# Mutations in a minibinder against a Nitrospirota response regulatory domain

Target, a response regulatory domain-containing protein from Nitrospirota: MPQGTPHRILIVDDDEFSLRLMEKYLVAAGYVVAKARDGAQALTLLSREDFDLLITDLSMPRIGGVRLLQEVRKRWTIPAIVVTASDIDSGAQRSSLAAGALTFMVKPLDREELLDTVESALGKAGS

Starting binder, 65 residues: PSQAERMALAIKKYPKDDTKVANAFVKYHDRAKTEKDKEKVAKLGLDFFTRTNGKYAEQILVLLN

Predicted structure:
Amino acid sequence: MPQGTPHRILIVDDDEFSLRLMEKYLVAAGYVVAKARDGAQALTLLSREDFDLLITDLSMPRIGGVRLLQEVRKRWTIPAIVVTASDIDSGAQRSSLAAGALTFMVKPLDREELLDTVESALGKAGS
Amino acid sequence: PSQAERMALAIKKYPKDDTKVANAFVKYHDRAKTEKDKEKVAKLGLDFFTRTNGKYAEQILVLLN
Repeated sequence: MPQGTPHRILIVDDDEFSLRLMEKYLVAAGYVVAKARDGAQALTLLSREDFDLLITDLSMPRIGGVRLLQEVRKRWTIPAIVVTASDIDSGAQRSSLAAGALTFMVKPLDREELLDTVESALGKAGS
Repeated sequence: PSQAERMALAIKKYPKDDTKVANAFVKYHDRAKTEKDKEKVAKLGLDFFTRTNGKYAEQILVLLN
């Protein structure tokens, strides 16, 4: 019989600085984290493992964050948060929200903003 | 060239692209073989971001710990 387990979060970004920072903050807060460097790697992990939350960057090679969100919406029911270097690409912001992202954060990530956003998204899982 | 020299070139090439400079810091800090080269890479990243984006400077310190 399974006991309660920490939430599992998939973080997707080709920016190693961002991946390490998010991992450090999320693990310290008690989450289990898996990392992917692009959308294809993320989809492979999603096919193999159960995740409670996706956090993805928009600008990635081959399969970008918007395309990843579209694929996730088709096949999974997990909430998604978008992280980006800049909000100057408002078309990508609108596309990510239309694809089902819950919210949008801008790098560099604030620790408390990240953790608050994650807690809110996990409270809304199943919405 | 040393990883510190590579870091300095990245800062010169991308002086307004904070995420590229931050990623370069991680790459070149990891690849540096001597403690002296690692310290120089870290100093270059910290000096750059202290002037341009203090949040990234704080986050470099988080990652170094």

Helices 2 and 4 of the binder lay against a helical stretch of the target, from Glu16 to Tyr25, and a loop including Pro108, Leu109 and Asp110. All structures and binding effects were computed rather than measured. Below, mutated residues belong to the binder and their contact partners to the target.

## Ala22 to Leu

Ala22, in helix 2, touched the target's Phe17. Replacing it with Leu was predicted to improve binding. Leu22 met the same ring, probably covering more of it with its larger nonpolar side chain. This variant became the current lead.

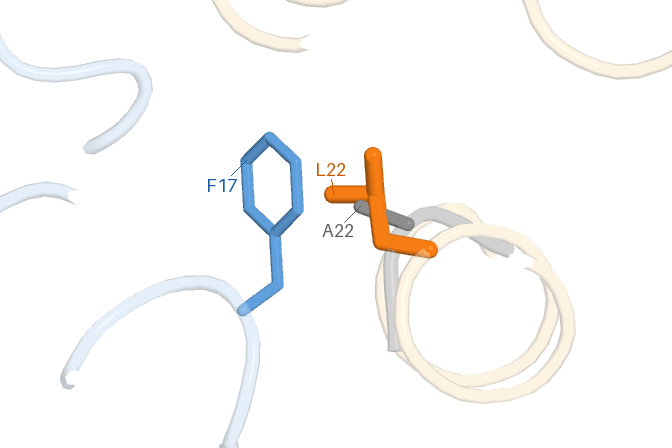
Ala22 to Leu beside Phe17, with the old side chain gray, the new one orange and the target's residues blue. In every panel, a dashed line is a polar contact in that particular model; a bond that most other predictions lack is treated as absent in the text.

## Asp30 to Trp and Ile60 to Tyr

Asp30 formed a salt bridge with the target's Arg20, and Ile60 rested against Phe17. Together, these mutations made the binder far less sticky in the prediction. No reliable bound arrangement emerged. Lost charge pairing, crowding by the new rings, or both could have been responsible.

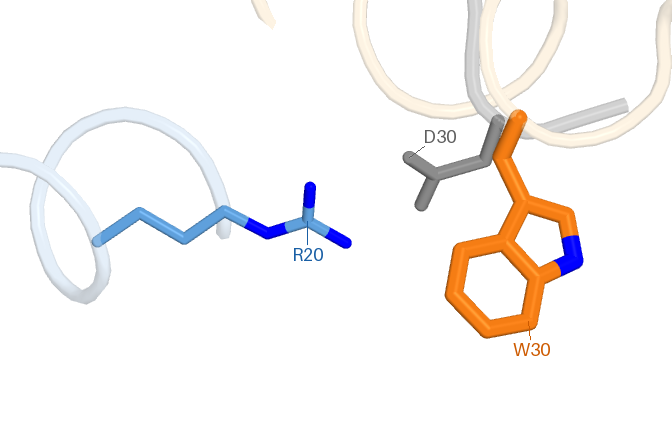
Asp30 to Trp near target Arg20, overlaid on the earlier design's pose.

## Thr34 to Ser

Thr34 sat in a loop without lasting target contact. With Ser there, the binder was expected to bind about as tightly as the current lead. Ser34 also stayed clear of the target, and the mutation was not kept.

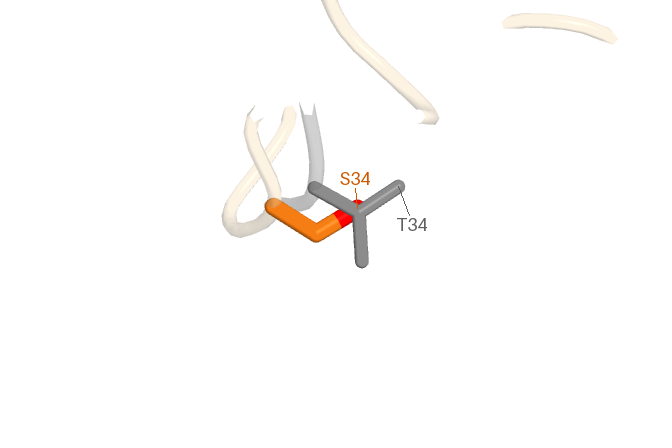
Thr34 to Ser, with no target residue close enough to draw.

## Val21 to Ile and Gln59 to Asn

The binder's Val21, in helix 2, had no stable contact. Gln59, in helix 4, touched the target's Phe17 and Leu21 and hydrogen-bonded to the Leu109 backbone. This pair improved predicted binding, and both mutations were carried forward.

Ile21 remained off the interface and Asn59 kept the same partners, while the binder's Tyr56 lost contact with Phe17. The shorter amide may have fitted more snugly, or Ile21 may have steadied the fold.

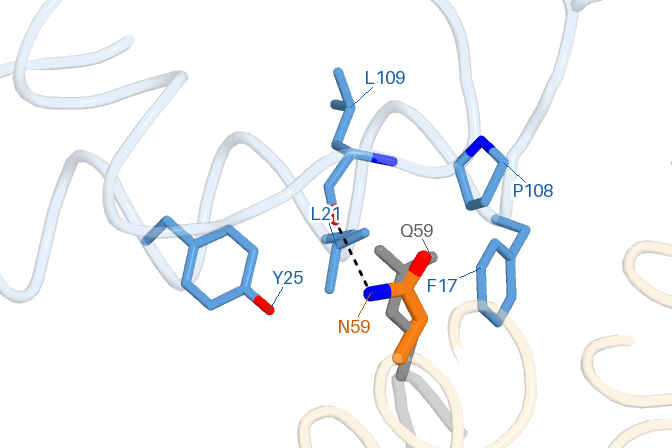
Gln59 to Asn among target Phe17, Leu21 and Leu109.

## Lys55 to Glu and Ile60 to Val

Lys55 lay against the target's Pro108 and formed a salt bridge with Asp110, while Ile60 touched Phe17. The mutations left the modelled binder much less sticky and were discarded. Both nonpolar contacts survived, but the salt bridge disappeared. Glu55 probably repelled Asp110, although the smaller Val60 may also have contributed.

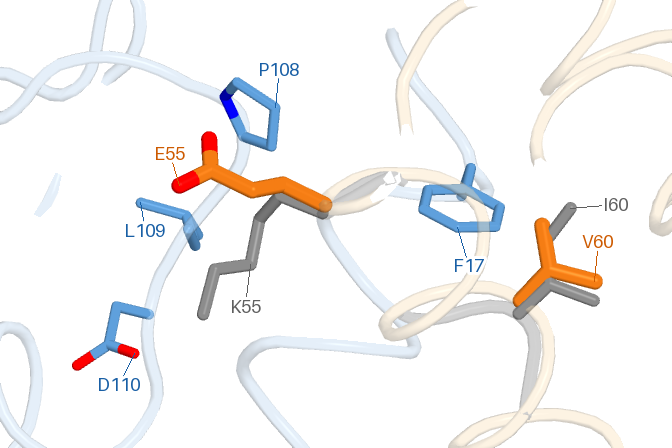
Lys55 to Glu and Ile60 to Val near target Phe17, Pro108 and Asp110.

## Asn59 to Phe and Leu63 to Tyr

Both helix 4 residues touched the target's Phe17 and Leu21; Asn59 also bonded to the Leu109 backbone, and Leu63 reached Arg20. This variant was predicted to bind far more loosely than the current lead. Its placement was uncertain. Phe cannot make the amide's hydrogen bond, and either ring may have been too bulky.

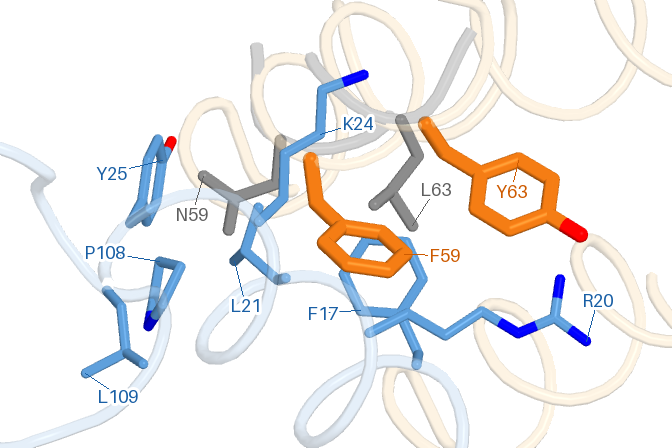
Asn59 to Phe and Leu63 to Tyr near target Phe17, Arg20, Leu21 and Leu109, overlaid on the earlier design's pose.

## Ile60 to Trp

Ile60 bordered the target's Phe17. Substituting Trp sharply worsened predicted binding. This mutation alone left the complex without a dependable geometry, suggesting that the space beside Phe17 could not hold so large a side chain.

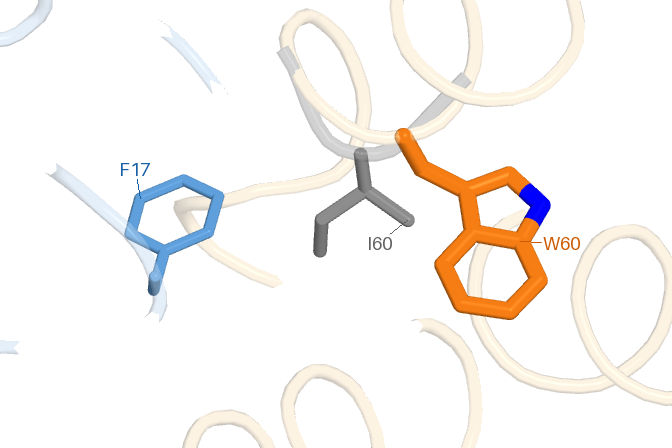
Ile60 to Trp beside target Phe17.

## Thr19 to Arg and Asn23 to Arg

In helix 2, Thr19 grazed the target's Asp15, while Asn23 hydrogen-bonded to Asp15 and the backbone of Glu16 and Phe17. The two arginines made the binder far less sticky by computation. No convincing complex formed. Despite the nearby acidic residues, long cationic side chains were perhaps poor substitutes for compact polar ones.

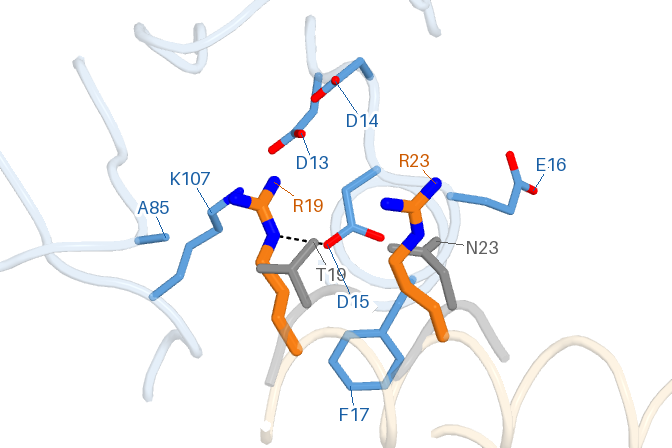
Thr19 to Arg and Asn23 to Arg near target Asp15, Glu16 and Phe17.

## Asp30 to Asn and Ile60 to Leu

Asp30 paired with the target's Arg20, and Ile60 contacted Phe17. With these mutations, much looser binding was predicted. The binder could not be placed reliably. Both changes roughly preserved size, pointing to the lost charge at position 30, the altered branching at 60, or both.

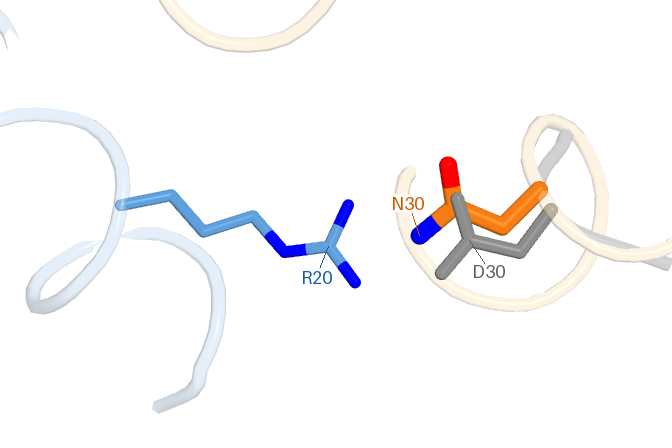
Asp30 to Asn near target Arg20, overlaid on the earlier design's pose.

## Tyr56 to Phe and Asn59 to His

Tyr56 lay against the target's Pro108, and Asn59 bridged Phe17, Leu21 and Leu109. The pair greatly weakened modelled binding. The bound position was unresolved. His may have fitted the amide's site poorly, though a role for the missing Tyr hydroxyl could not be excluded.

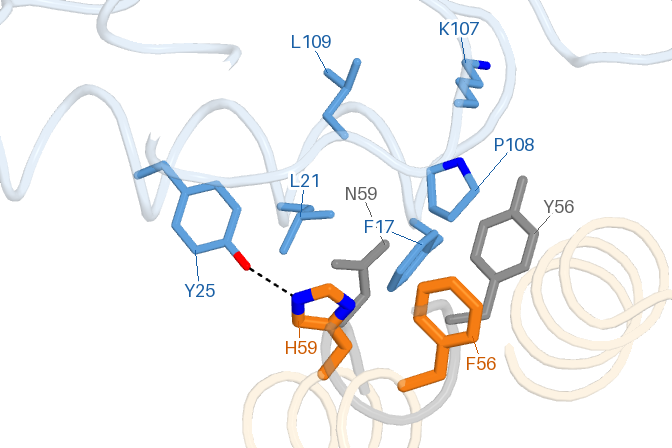
Tyr56 to Phe and Asn59 to His near target Phe17, Leu21, Pro108 and Leu109.

## Val62 to Met

Val62, in helix 4, touched the target's Leu21, Lys24 and Tyr25, and its backbone hydrogen-bonded to Lys24. Met rendered the binder less sticky in the model and was not adopted. Only the Tyr25 contact remained, suggesting that short, branched Val filled this site better than a long, flexible chain.

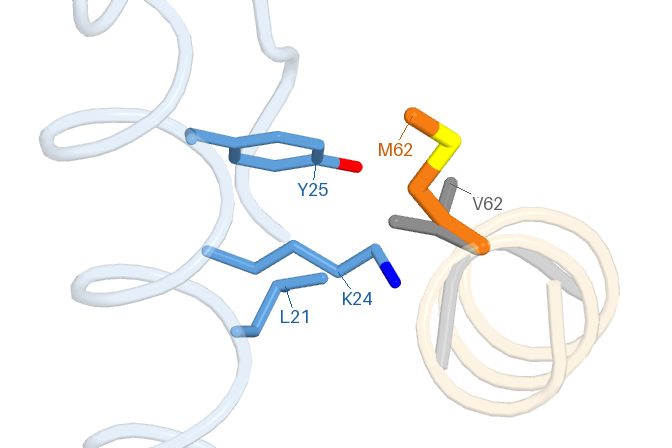
Val62 to Met beside target Leu21, Lys24 and Tyr25.

## Glu5 to Asp

Glu5, in helix 1, had no persistent target contact. The Asp variant was expected to bind much like the current lead and was not retained. Asp5 kept the charge and likewise lay outside the interface.

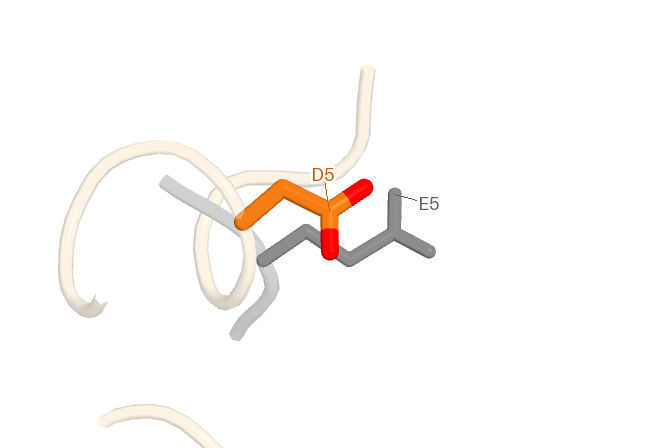
Glu5 to Asp, with no target residue within drawing range.

## Leu22 to Gln, Asn23 to Ser, Tyr56 to His and Asn59 to Thr

Leu22 and Tyr56 covered the target's Phe17 and Pro108, respectively, while Asn23 bonded around Asp15 and Asn59 to Leu109. The combination severely worsened predicted binding. It gave no trustworthy arrangement, plausibly because two packing residues became more polar while two hydrogen-bonding residues lost reach.

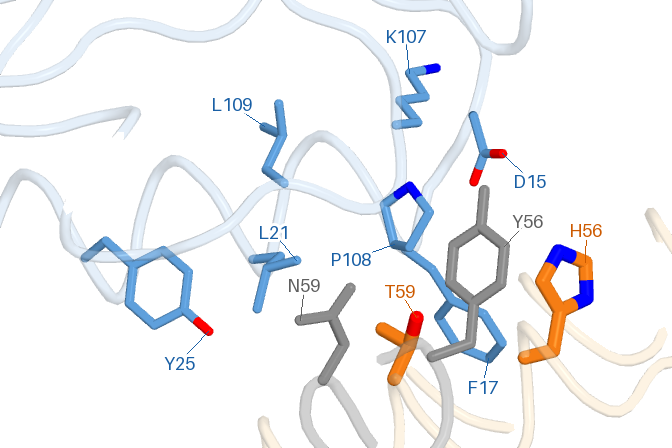
Tyr56 to His and Asn59 to Thr near target Phe17, Leu21, Pro108 and Leu109.

## Leu22 to Ile, Asn53 to Asp, Tyr56 to Leu and Leu63 to Val

Leu22 and Leu63 flanked the target's Phe17; Tyr56 rested on Pro108, which the loop residue Asn53 only brushed. These mutations made the modelled binder far less sticky. Its docking was uncertain. Smaller or differently branched side chains may have left gaps, but no single cause was isolated.

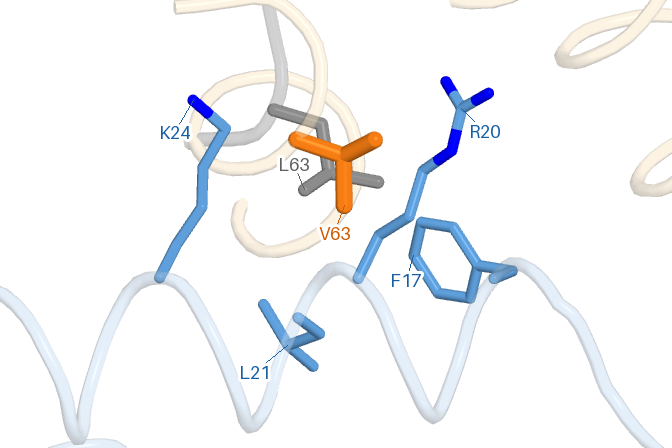
Leu63 to Val near target Phe17, Arg20, Leu21 and Lys24.

## Asn23 to Glu and Asn53 to His

Asn23 hydrogen-bonded to the target's Asp15 and nearby backbone, and Asn53 skimmed Pro108. This variant was predicted to bind far more loosely. No well-defined complex resulted. Glu23 would lack the amide's hydrogen-bond donor and bring negative charge toward Asp15, a likely but unisolated cause.

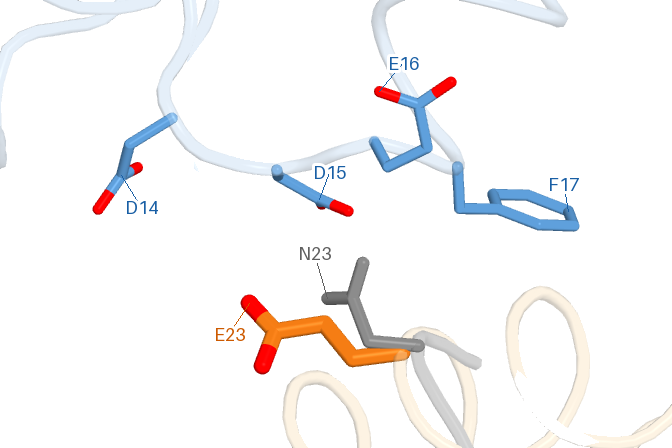
Asn23 to Glu near target Asp15, Glu16 and Phe17, overlaid on the earlier design's pose.

## Lys40 to Glu

Lys40, in helix 3, did not consistently touch the target. Reversing its charge left predicted binding about the same, probably because Glu40 was equally removed from the interface. The current lead was unchanged.

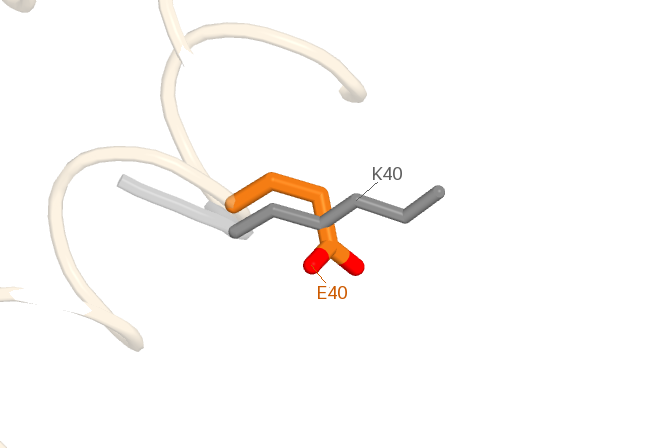
Lys40 to Glu, with no target residue near enough to show.

## Gln3 to Asn, Arg6 to Lys, Lys16 to Asp and Gly54 to Lys

These binder residues lay in helix 1 (Gln3, Arg6), a loop (Lys16) and helix 4 (Gly54), none in regular contact with the target. Together the mutations made the binder stickier in the prediction, and this variant became the current lead. No new residue engaged the target, so contacts did not explain the gain.

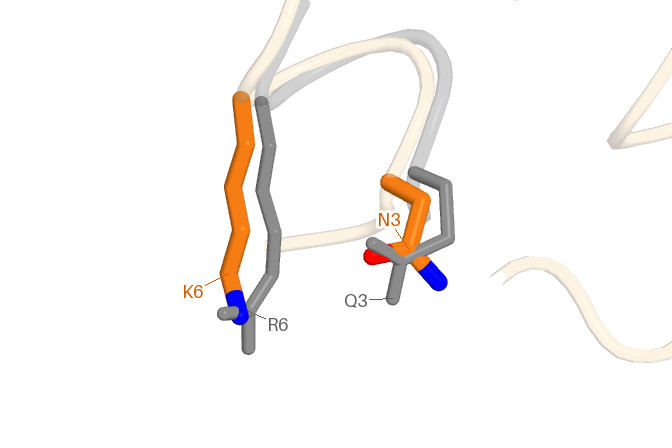
Gln3 to Asn and Arg6 to Lys, with no target residue close enough to draw.

## Leu22 to Ala, Val26 to Leu, Thr34 to Ser and Asn59 to Gln

Leu22, Val26 and Asn59 all touched the target's Phe17, with Val26 also meeting Glu16 and Arg20; Thr34 made no lasting contact. The variant was predicted to bind more loosely than the current lead.

The mutated positions kept their partners, but the binder's Phe25 lost contact with Phe17 while its Tyr56 regained it. Restoring Ala22 and Gln59 probably undid earlier gains, although Leu26 may also have shifted the packing.

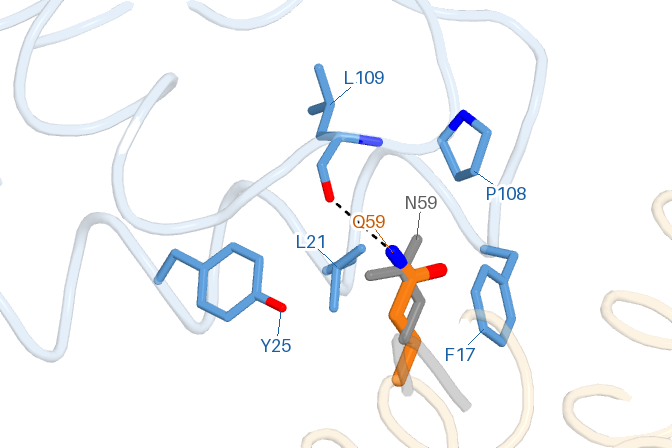
Asn59 to Gln among target Phe17, Leu21 and Leu109.

## Leu22 to Ala, Lys33 to Leu, Lys40 to Glu and Asn59 to Gln

Leu22 and Asn59 contacted the target's Phe17, whereas Lys33, in a loop, and Lys40 were off the interface. This set markedly worsened predicted binding and was discarded. The mutated positions retained their contacts, and the binder's Tyr56 again reached Phe17. The shared reversions were plausible contributors, but contacts did not explain the larger loss.

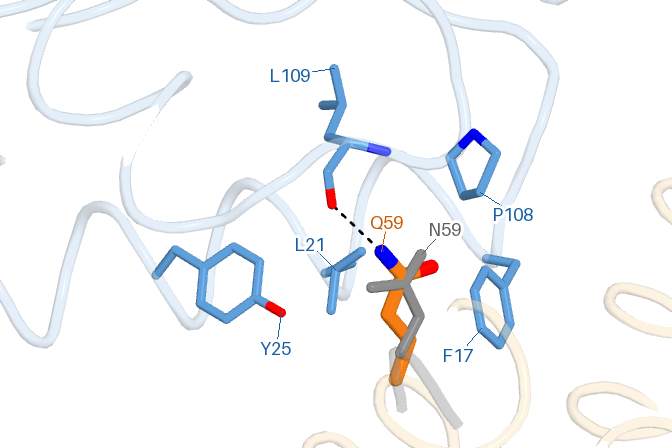
Asn59 to Gln beside target Phe17, Leu21, Tyr25 and Leu109.

## The resulting design

The best design combined Ala22 to Leu, Val21 to Ile, Gln59 to Asn, Gln3 to Asn, Arg6 to Lys, Lys16 to Asp and Gly54 to Lys. It was predicted to bind far better than the start, through a confidently modelled interface.

Final binder: PSNAEKMALAIKKYPDDDTKILNAFVKYHDRAKTEKDKEKVAKLGLDFFTRTNKKYAENILVLLN

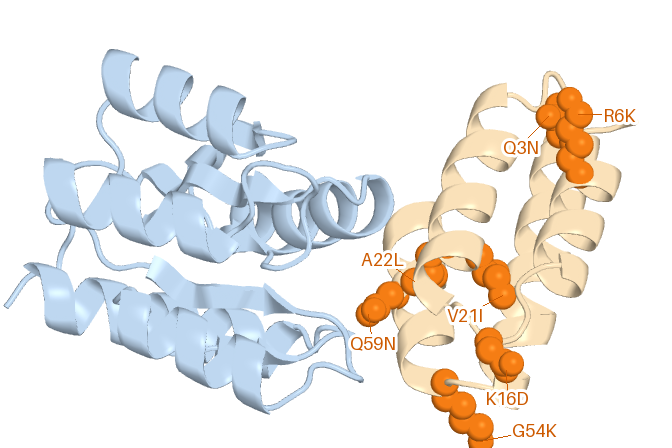
The final complex, with the target pale blue, the binder pale orange and side chains differing from the start as orange spheres.

## What the predictions favored

The predictions favored a close nonpolar enclosure of the target's Phe17, built from the binder's Leu22, Phe25, Val26, Ile60 and Leu63. Compact Val62 suited the target's Leu21, Lys24 and Tyr25, and the binder's aromatic Tyr56 covered Lys107 and Pro108.

Around this core, the best design placed small amides at binder positions 23 and 59, bonding to the target's Asp15 and Leu109 backbone. Its acidic Asp30 faced the target's Arg20, and its basic Lys55 faced Asp110. Evidence for these polar preferences came only from combined mutations.

The predictions argued most directly against Trp at binder position 60 and Met at 62. They also disfavored combinations that removed either salt bridge, put charge at 23, introduced rings at 59 or 63, or returned to Ala22 and Gln59.